The target is holo-ACP synthase from Pseudoclavibacter alba: MDTAPANLAGIGVDTVELSRFAAVLDGTPRFLERVFAPGERGLSCRSLAARLAAREAAIKAIGGLDGLTLLDLEVVREPSGAPRFARGERLDAVLASRGIGALHLSLSHDGNQAIAFVVAEWAKS

The starting binder is a nanobody, numbered sequentially along its chain: DVQLQASGGGSVQAGGSLRLSCVASQNDLFVLTSGWYRQVPGSQRERVALIGFNDTKYAGSVEGRFTISRDNAKNSIYLQMNNLKPEDSAVYYCRALFDRDYWGQGTQVTVSS

Modelled complex:
């Protein structure tokens, strides 16, 4: 069966330049606690940059942050090492209210760049 | 008490140009994804231009004609709109996506043929 883009609710892509991210981290008061969940704050600059890219990509894919904060878009890793957005009551409620059933996340690094891709799917049934 | 103030709208003939400005009352509000949206009565608000951490994105209908930019020293983002068309008539809203979602009050753009 053709699973055409009709089930696709949105796509987001974003990049974060590591050197610029480091500068923002240094120059923006309380950036770490304003953007990242407590469990993320001990990660390397490289890992945090990818998590910022993930948040930016998610915002694009789902059409904005209404009803959420950046803290609600925490990235966790499955046992396989694959990244995903942590399931929380607030994220789940907002996704449901927008008819979104799934978010898919992929992260990569290349040189001085972190890259994130997010695909949002409509809820079925 | 954070506010975004949008300005620069007005009436212009088709083919003309306008520059929209959005000034934030708090520093660092525009360091992440920010942008411009527009709405005509009876329609949903649509994305026009986004400025992210490293890049910009535009709606297909405005690409090549509109340019979003950011000036962190002035706590501002801008939308330069060139070669305006009647279809561009709308209320334009600025938005900052940081620790929460901030919206400006809007500025009217009217393009006459």
């Amino acid at each position: 069966m053709d699973t055409a883009p009709a089930n696709l609710a949105g796509i987001g892509v974003d990049t974060v330049e590591l050197s610029r991210f480091a500068a923002v981290l240094d120059g923006t008061p309380r950036f770490l606690e304003r953007v990242f969940a407590p469990g993320e704050r001990g990660l390397s600059c490289r890992s945090l940059a990818a998590r910022l890219a993930a948040r930016e990509a998610a915002i694009k894919a789902i059409g904005g942050l209404d009803g959420l904060t950046l803290l609600d878009l925490e990235v966790v890793r499955e046992p396989s090492g694959a990244p995903r957005f942590a399931r929380g009551e607030r994220l789940d409620a907002v996704l449901a209210s927008r008819g979104i059933g799934a978010l898919h996340l992929s992260l990569s690094h290349d040189g001085n760049q972190a890259i994130a891709f997010v695909v949002a799917e409509w809820a079925k049934s | 008490d954070v506010q975004l103030q949008a300005s620069g709208g007005g009436s212009v003939q088709a083919g003309g140009s306008l520059r929209l400005s959005c000034v934030a009352s708090q520093n660092d509000l525009f360091v992440l994804t920010s942008g411009w949206y527009r709405q005509v009565p009876g329609s949903q608000r649509e994305r026009v231009a986004l400025i992210g951490f490293n890049d910009t994105k535009y709606a297909g209908s405005v690409e090549g004609r509109f340019t979003i930019s950011r000036d962190n020293a002035k706590n501002s983002i801008y939308l330069q709109m060139n070669n305006l068309k009647p279809e561009d008539s709308a209320v334009y809203y600025c938005r900052a996506l940081f620790d929460r979602d901030y919206w400006g009050q809007g500025t009217q753009v009217t393009v006459s043929s």

All structures and binding changes here were predicted by computation, and none was measured in the lab.

## Variant 1: CDR1

Binding to the target was examined for Leu29Ile/Leu32Pro, and the predicted result was a loss relative to the parent sequence, the best design so far. Leu32 had packed against target Phe31 and Leu52, while Leu29 had no steady contact. The variant could not be placed reliably, leaving the cause unclear.

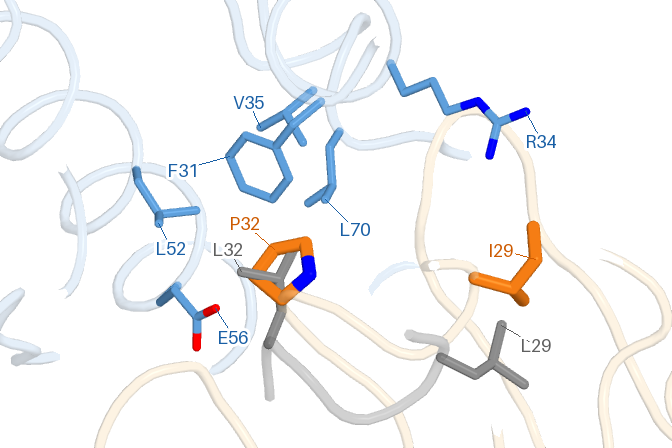
Leu32Pro and Leu29Ile near target Phe31 and Leu52, with old side chains gray, new ones orange and target residues blue. In every panel, a dashed line is a polar contact in that particular model; some don't hold up in repeat predictions, and the text doesn't count them.

## Variant 2: CDR2 and CDR3

Consider Asn54Gln/Lys57Glu/Phe98Ala. Predicted affinity was raised, and this became the parent sequence. The longer Gln54 exchanged a hydrogen bond to target Gln113 for bonds to the backbone of target Thr15 and Glu17. Ala98 gave up packing on target Phe31 and Val35 but formed a backbone-to-backbone bond with target Leu70, perhaps because a smaller side chain let the loop approach. Position 57 only grazed target Lys60, before and after. No single edit could be credited.

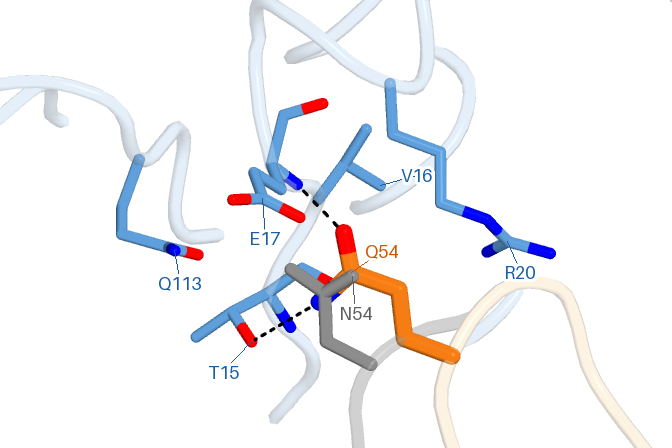
Asn54Gln beside target Thr15, Glu17 and Gln113.

## Variant 3: All three CDRs

What Asp28Glu/Phe53Leu/Asp99Ser did to modelled binding was reduce it sharply, with no dependable pose. In the parent sequence, both aspartates had formed salt bridges with target Arg34, and Phe53 had packed among target Val16, Arg20, Phe21, Val24 and Leu52. Disturbing both regions at once may have been too much.

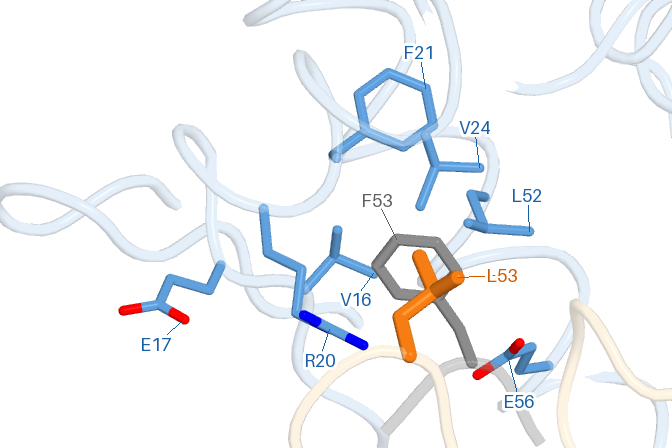
Phe53Leu among target Val16, Arg20, Phe21, Val24 and Leu52.

## Variant 4: Position 28

From what the model said, Asp28Glu alone likely had no effect on binding, and it was not retained. Glu28 lost the salt bridge to target Arg34 and lay against target Thr28. That bridge therefore seemed dispensable, pointing to the other edits or their combination in variant 3.

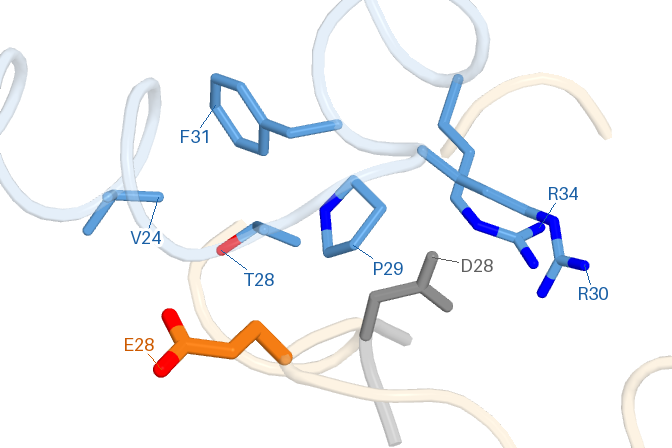
Asp28Glu near target Thr28, Pro29 and Arg34.

## Variant 5: Position 53

For Phe53Tyr, the computed result was a loss of binding relative to the parent sequence. The ring kept its packing partners and hydrogen-bonded to the backbone of target Arg20 and Phe21. However, its own backbone bonds to target Arg20 and Glu56 disappeared, as did the bond from Gln54 to target Thr15. Accommodating a hydroxyl in this largely hydrophobic pocket may have shifted CDR2.

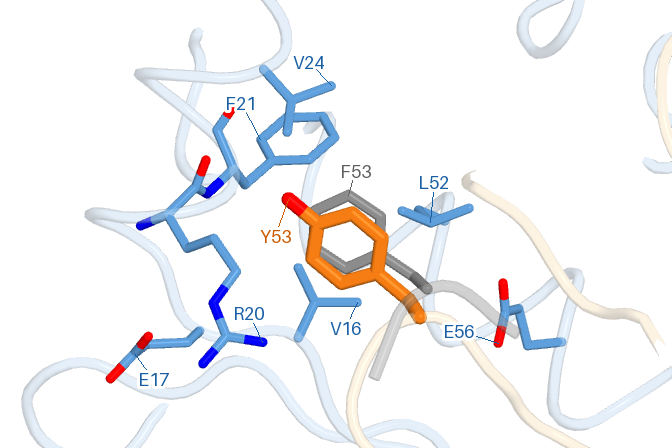
Phe53Tyr beside target Arg20, Phe21 and Glu56.

## Variant 6: Position 102

With Tyr102Phe, predicted affinity was neither raised nor lowered, and the parent sequence stood. Removing the hydroxyl removed a hydrogen bond to target Arg34, which apparently contributed little.

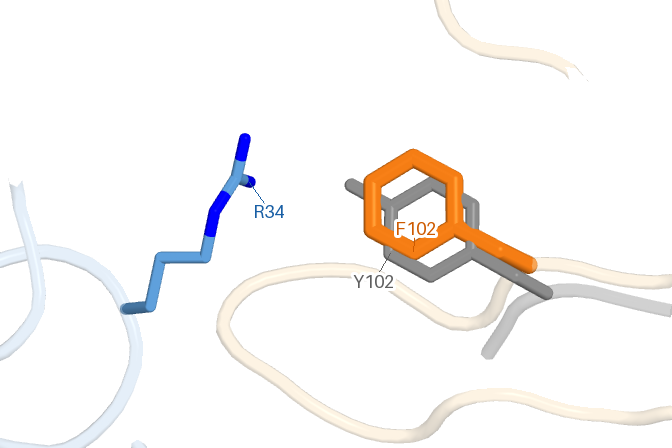
Tyr102Phe beside target Arg34.

## Variant 7: Positions 53 and 99

Phe53Trp/Asp99Phe greatly reduced predicted binding, and no credible complex emerged. Tryptophan may have overfilled the pocket around target Phe21, and phenylalanine could not replace the salt bridge from Asp99 to target Arg34. Either edit could have been responsible.

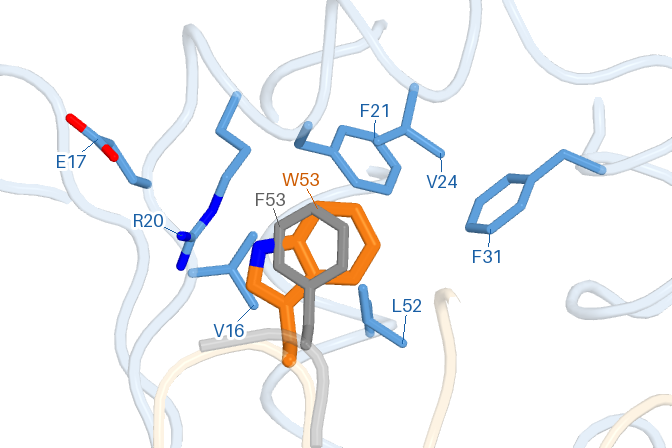
Phe53Trp among target Val16, Phe21, Val24 and Leu52.

## Variant 8: Positions 31 and 54

According to the model, Val31Leu/Gln54Ser likely left binding unchanged, so neither edit was kept. Leu31 still packed on target Thr28 and Phe31, though no longer on Val24. Ser54 lost its contacts with target Val16 and Glu17 but kept the bond to the target Thr15 backbone, suggesting that a short polar residue could serve here.

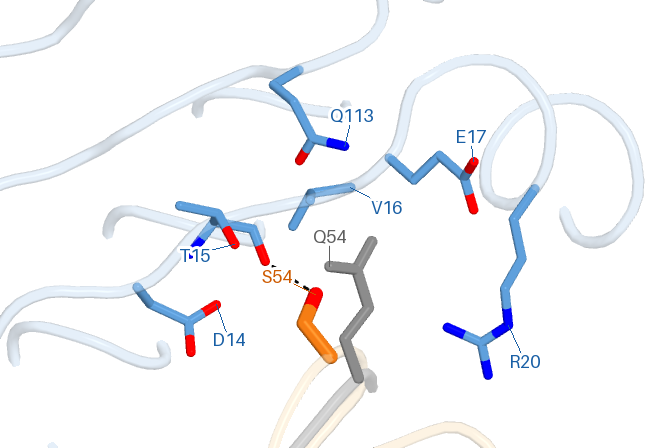
Gln54Ser beside target Thr15, Val16 and Glu17.

## Variant 9: CDR1

Leu29Ile/Leu32Pro was examined again, now on the background of variant 2, and the predicted result was a gain that made it the parent sequence. Ile29 packed on target Arg34, as leucine had. Pro32 kept target Phe31 and Val35 and added Leu52 and Leu70, a hydrophobic patch suited to its nonpolar ring. The backbones of Asn27 and Asp28 bonded to target Arg34, while the Asp28 salt bridge was lost. The same pair had lowered predicted binding in variant 1, so its effect evidently depended on the surrounding sequence.

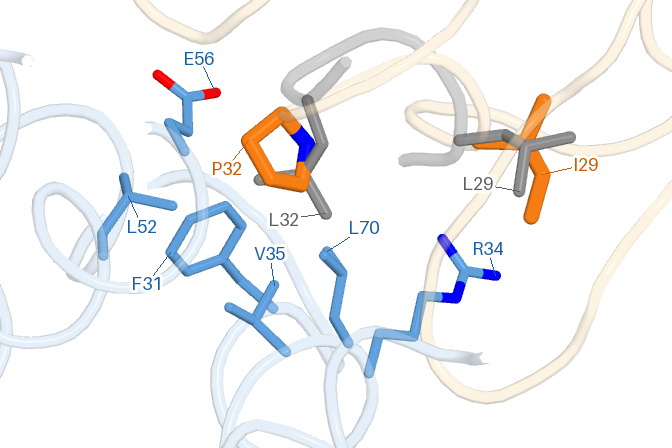
Leu32Pro and Leu29Ile near target Phe31, Arg34, Val35, Leu52 and Leu70.

## Variant 10: Positions 99 and 101

Consider Asp99Trp/Asp101Ser. Predicted affinity fell steeply. Trp99 preserved the backbone bond to target Arg34 and the packing on Arg34 and Leu71, even adding a bond to target Thr69. Position 101 lost only a faint touch on that threonine. These contacts did not explain the drop, although removing two negative charges may have mattered.

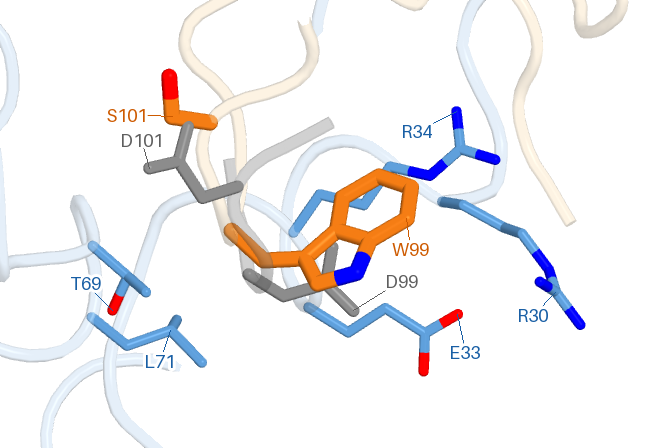
Asp99Trp and Asp101Ser near target Arg34, Thr69 and Leu71.

## Variant 11: Position 53

What Phe53Gly did to computed binding was reduce it drastically, leaving the binder without a reliable position. Glycine offered no side chain to fill the pocket between target Val16, Phe21, Val24 and Leu52. This single edit was the clearest evidence that the ring anchored the interface.

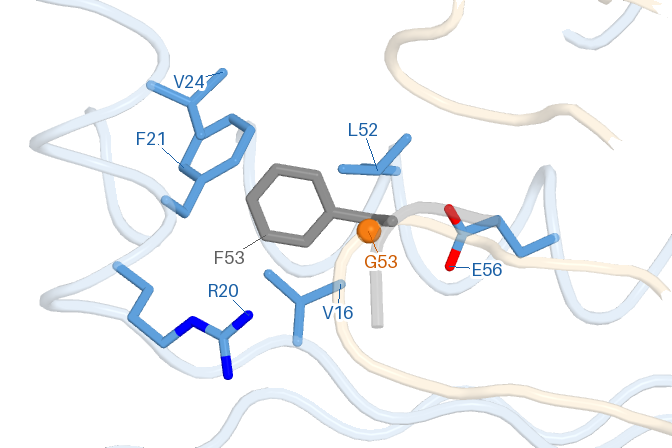
Phe53Gly among target Val16, Phe21, Val24 and Leu52.

## Variant 12: Position 100

From what the model said, Arg100Gly likely enhanced binding, and it was carried forward. Both residues merely brushed target Thr69, and Asp28 lost its backbone bond to target Arg34, so the contacts offered no explanation. Glycine may have eased the CDR3 turn or removed an unhelpful positive charge.

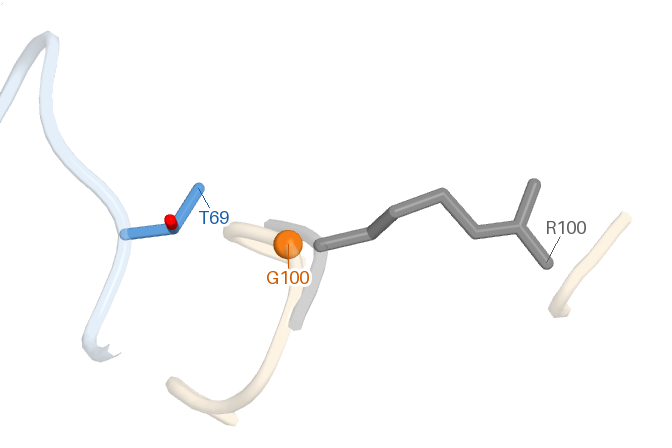
Arg100Gly beside target Thr69.

## Variant 13: CDR1 and CDR2

For Thr33Val/Asp55Ser/Thr56Ile, the predicted result was parity with the parent sequence, which remained in place. Val33 replaced a hydrogen bond to target Glu56 with packing, Ser55 removed a like-charge approach to target Asp14, and position 56 stayed out of steady contact. A lost bond and a relieved repulsion may have cancelled, or both may have been minor.

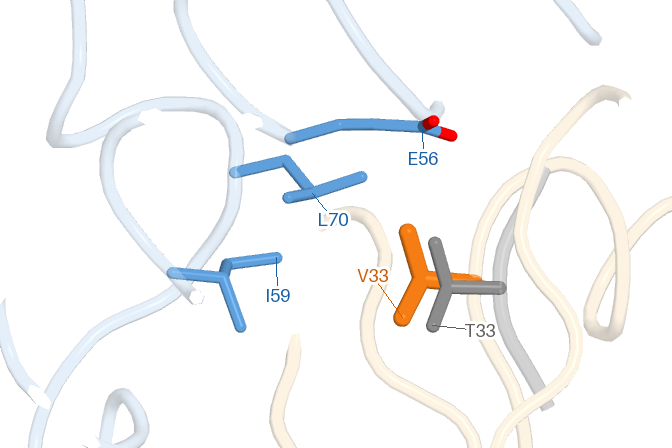
Thr33Val near target Glu56, Ile59 and Leu70.

## Variant 14: Positions 29 and 32

With Ile29Val/Pro32Ala, predicted affinity was raised, giving a new parent sequence. Both smaller residues touched the target less: Val29 only skimmed target Arg34, and Ala32 skimmed target Leu52, Glu56 and Leu70. Elsewhere, the backbones of Asp28 and Thr33 gained bonds to target Arg34 and Glu56 respectively, and Phe53 reached target Phe31. The benefit plausibly came from letting neighbouring residues settle.

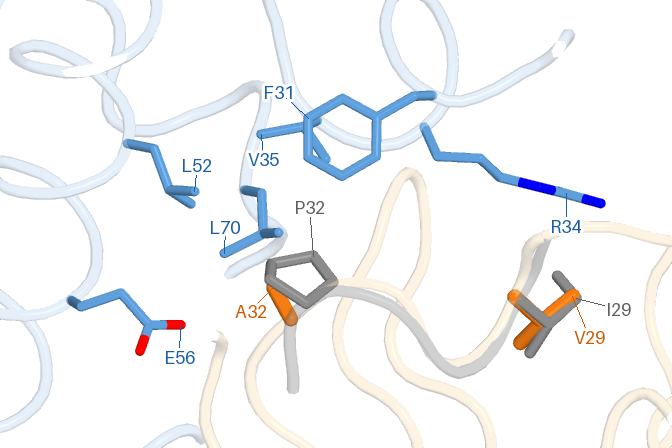
Pro32Ala and Ile29Val near target Arg34, Leu52, Glu56 and Leu70.

## Variant 15: CDR2 and CDR3

Asp55Leu/Asp101Tyr/Tyr102His reduced modelled binding by a wide margin. Leu55 escaped repulsion from target Asp14 and Glu56 but lost a salt bridge to target Lys60, and His102 made no steady contact. Tyr101 packed along target Gly67 to Thr69 and hydrogen-bonded to target Thr69, Asp72 and Arg90. Meanwhile, Ala98 and Asp99 lost their backbone bonds to target Leu70 and Arg34, suggesting that the new contacts came at the cost of displacing CDR3.

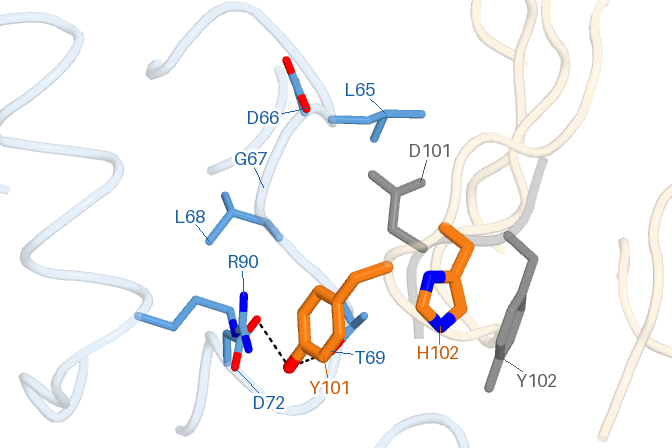
Asp101Tyr and Tyr102His near target Gly67, Leu68, Thr69, Asp72 and Arg90.

## Variant 16: Positions 28 and 99

According to the model, Asp28Tyr/Asp99Val likely diminished binding severely. Tyr28 packed on target Arg30 and Arg34 without the hydrogen bonds aspartate had made, and Gln26 and Asn27 lost their bonds in this region too. Val99 gave up the salt bridge to target Arg34 and the packing on target Leu71. Uncharged side chains seemed poor partners for these arginines, though the two edits were not separated.

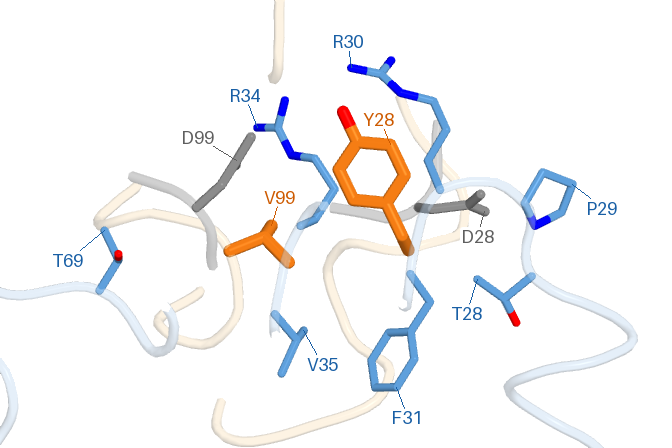
Asp28Tyr and Asp99Val near target Arg30 and Arg34.

## Variant 17: Positions 99 to 101

Binding was examined for Asp99Glu/Gly100Ser/Asp101Pro, and the predicted result was a loss. Glu99 reproduced the contacts of aspartate, including the salt bridge to target Arg34. Ser100 still grazed target Thr69, and Pro101 removed a like-charge approach to target Asp66. The contacts did not account for the loss, which might have reflected a less flexible loop.

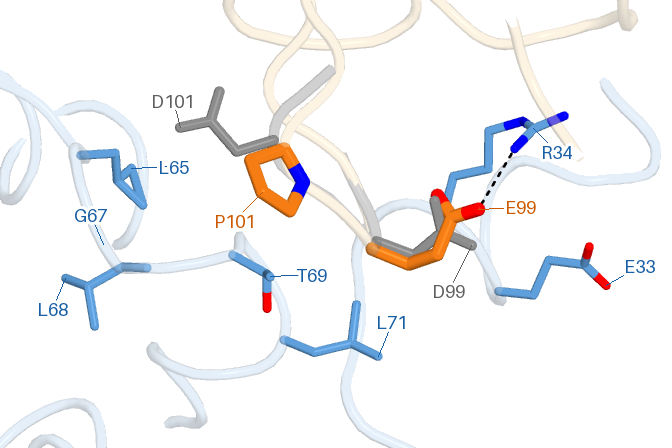
Asp99Glu and Asp101Pro near target Arg34, Leu68, Thr69 and Leu71.

## Variant 18: Positions 29 and 32

Consider Val29Ile/Ala32Ser. Predicted affinity was essentially unchanged, and the edits were not adopted. Ile29 restored packing on target Arg34. Ser32 hydrogen-bonded to target Glu56 while Thr33 lost its bonds to the same residue, apparently exchanging one partner for another.

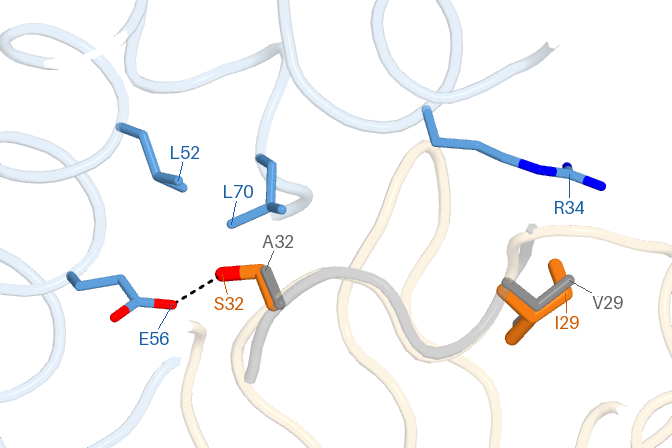
Ala32Ser and Val29Ile near target Arg34 and Glu56.

## The resulting design

Variant 14 was the best overall, with a confidently modelled interface and predicted binding far above that of the start. It carried Leu29Val/Leu32Ala/Asn54Gln/Lys57Glu/Phe98Ala/Arg100Gly.

Its sequence was: DVQLQASGGGSVQAGGSLRLSCVASQNDVFVATSGWYRQVPGSQRERVALIGFQDTEYAGSVEGRFTISRDNAKNSIYLQMNNLKPEDSAVYYCRALADGDYWGQGTQVTVSS

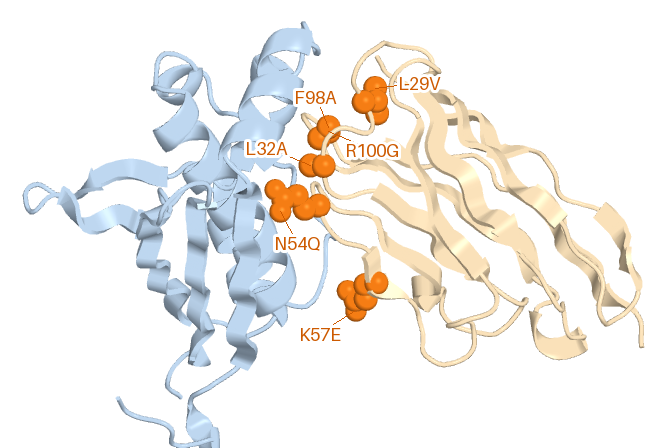
The whole final complex, with the target pale blue, the binder pale orange and side chains that differ from the start as orange spheres.

## What the target wants

The predictions favored phenylalanine at binder position 53, in the pocket formed by target Val16, Arg20, Phe21, Val24, Phe31 and Leu52. Tyrosine and glycine each lowered predicted binding, while leucine and tryptophan appeared only in combinations that did poorly. Next door, a polar residue at 54 bonded to the exposed backbone of target Thr15.

Target Arg34 was the main polar hub, held by binder Gln26, the backbones of Asn27 and Asp28, and Asp99. Every variant replacing Asp99 fared worse, though none changed it alone. Binder Leu97, never varied, covered target Ile59, Leu65 and Leu70.

Around these anchors, the predictions favored small residues: glycine at binder position 100 and, within combined edits, valine at 29 and alanine at 32 and 98. They argued against altering the Phe53 ring, stripping acidic residues from CDR3, or adding bulky contacts at the expense of backbone hydrogen bonds to target Arg34 and Leu70.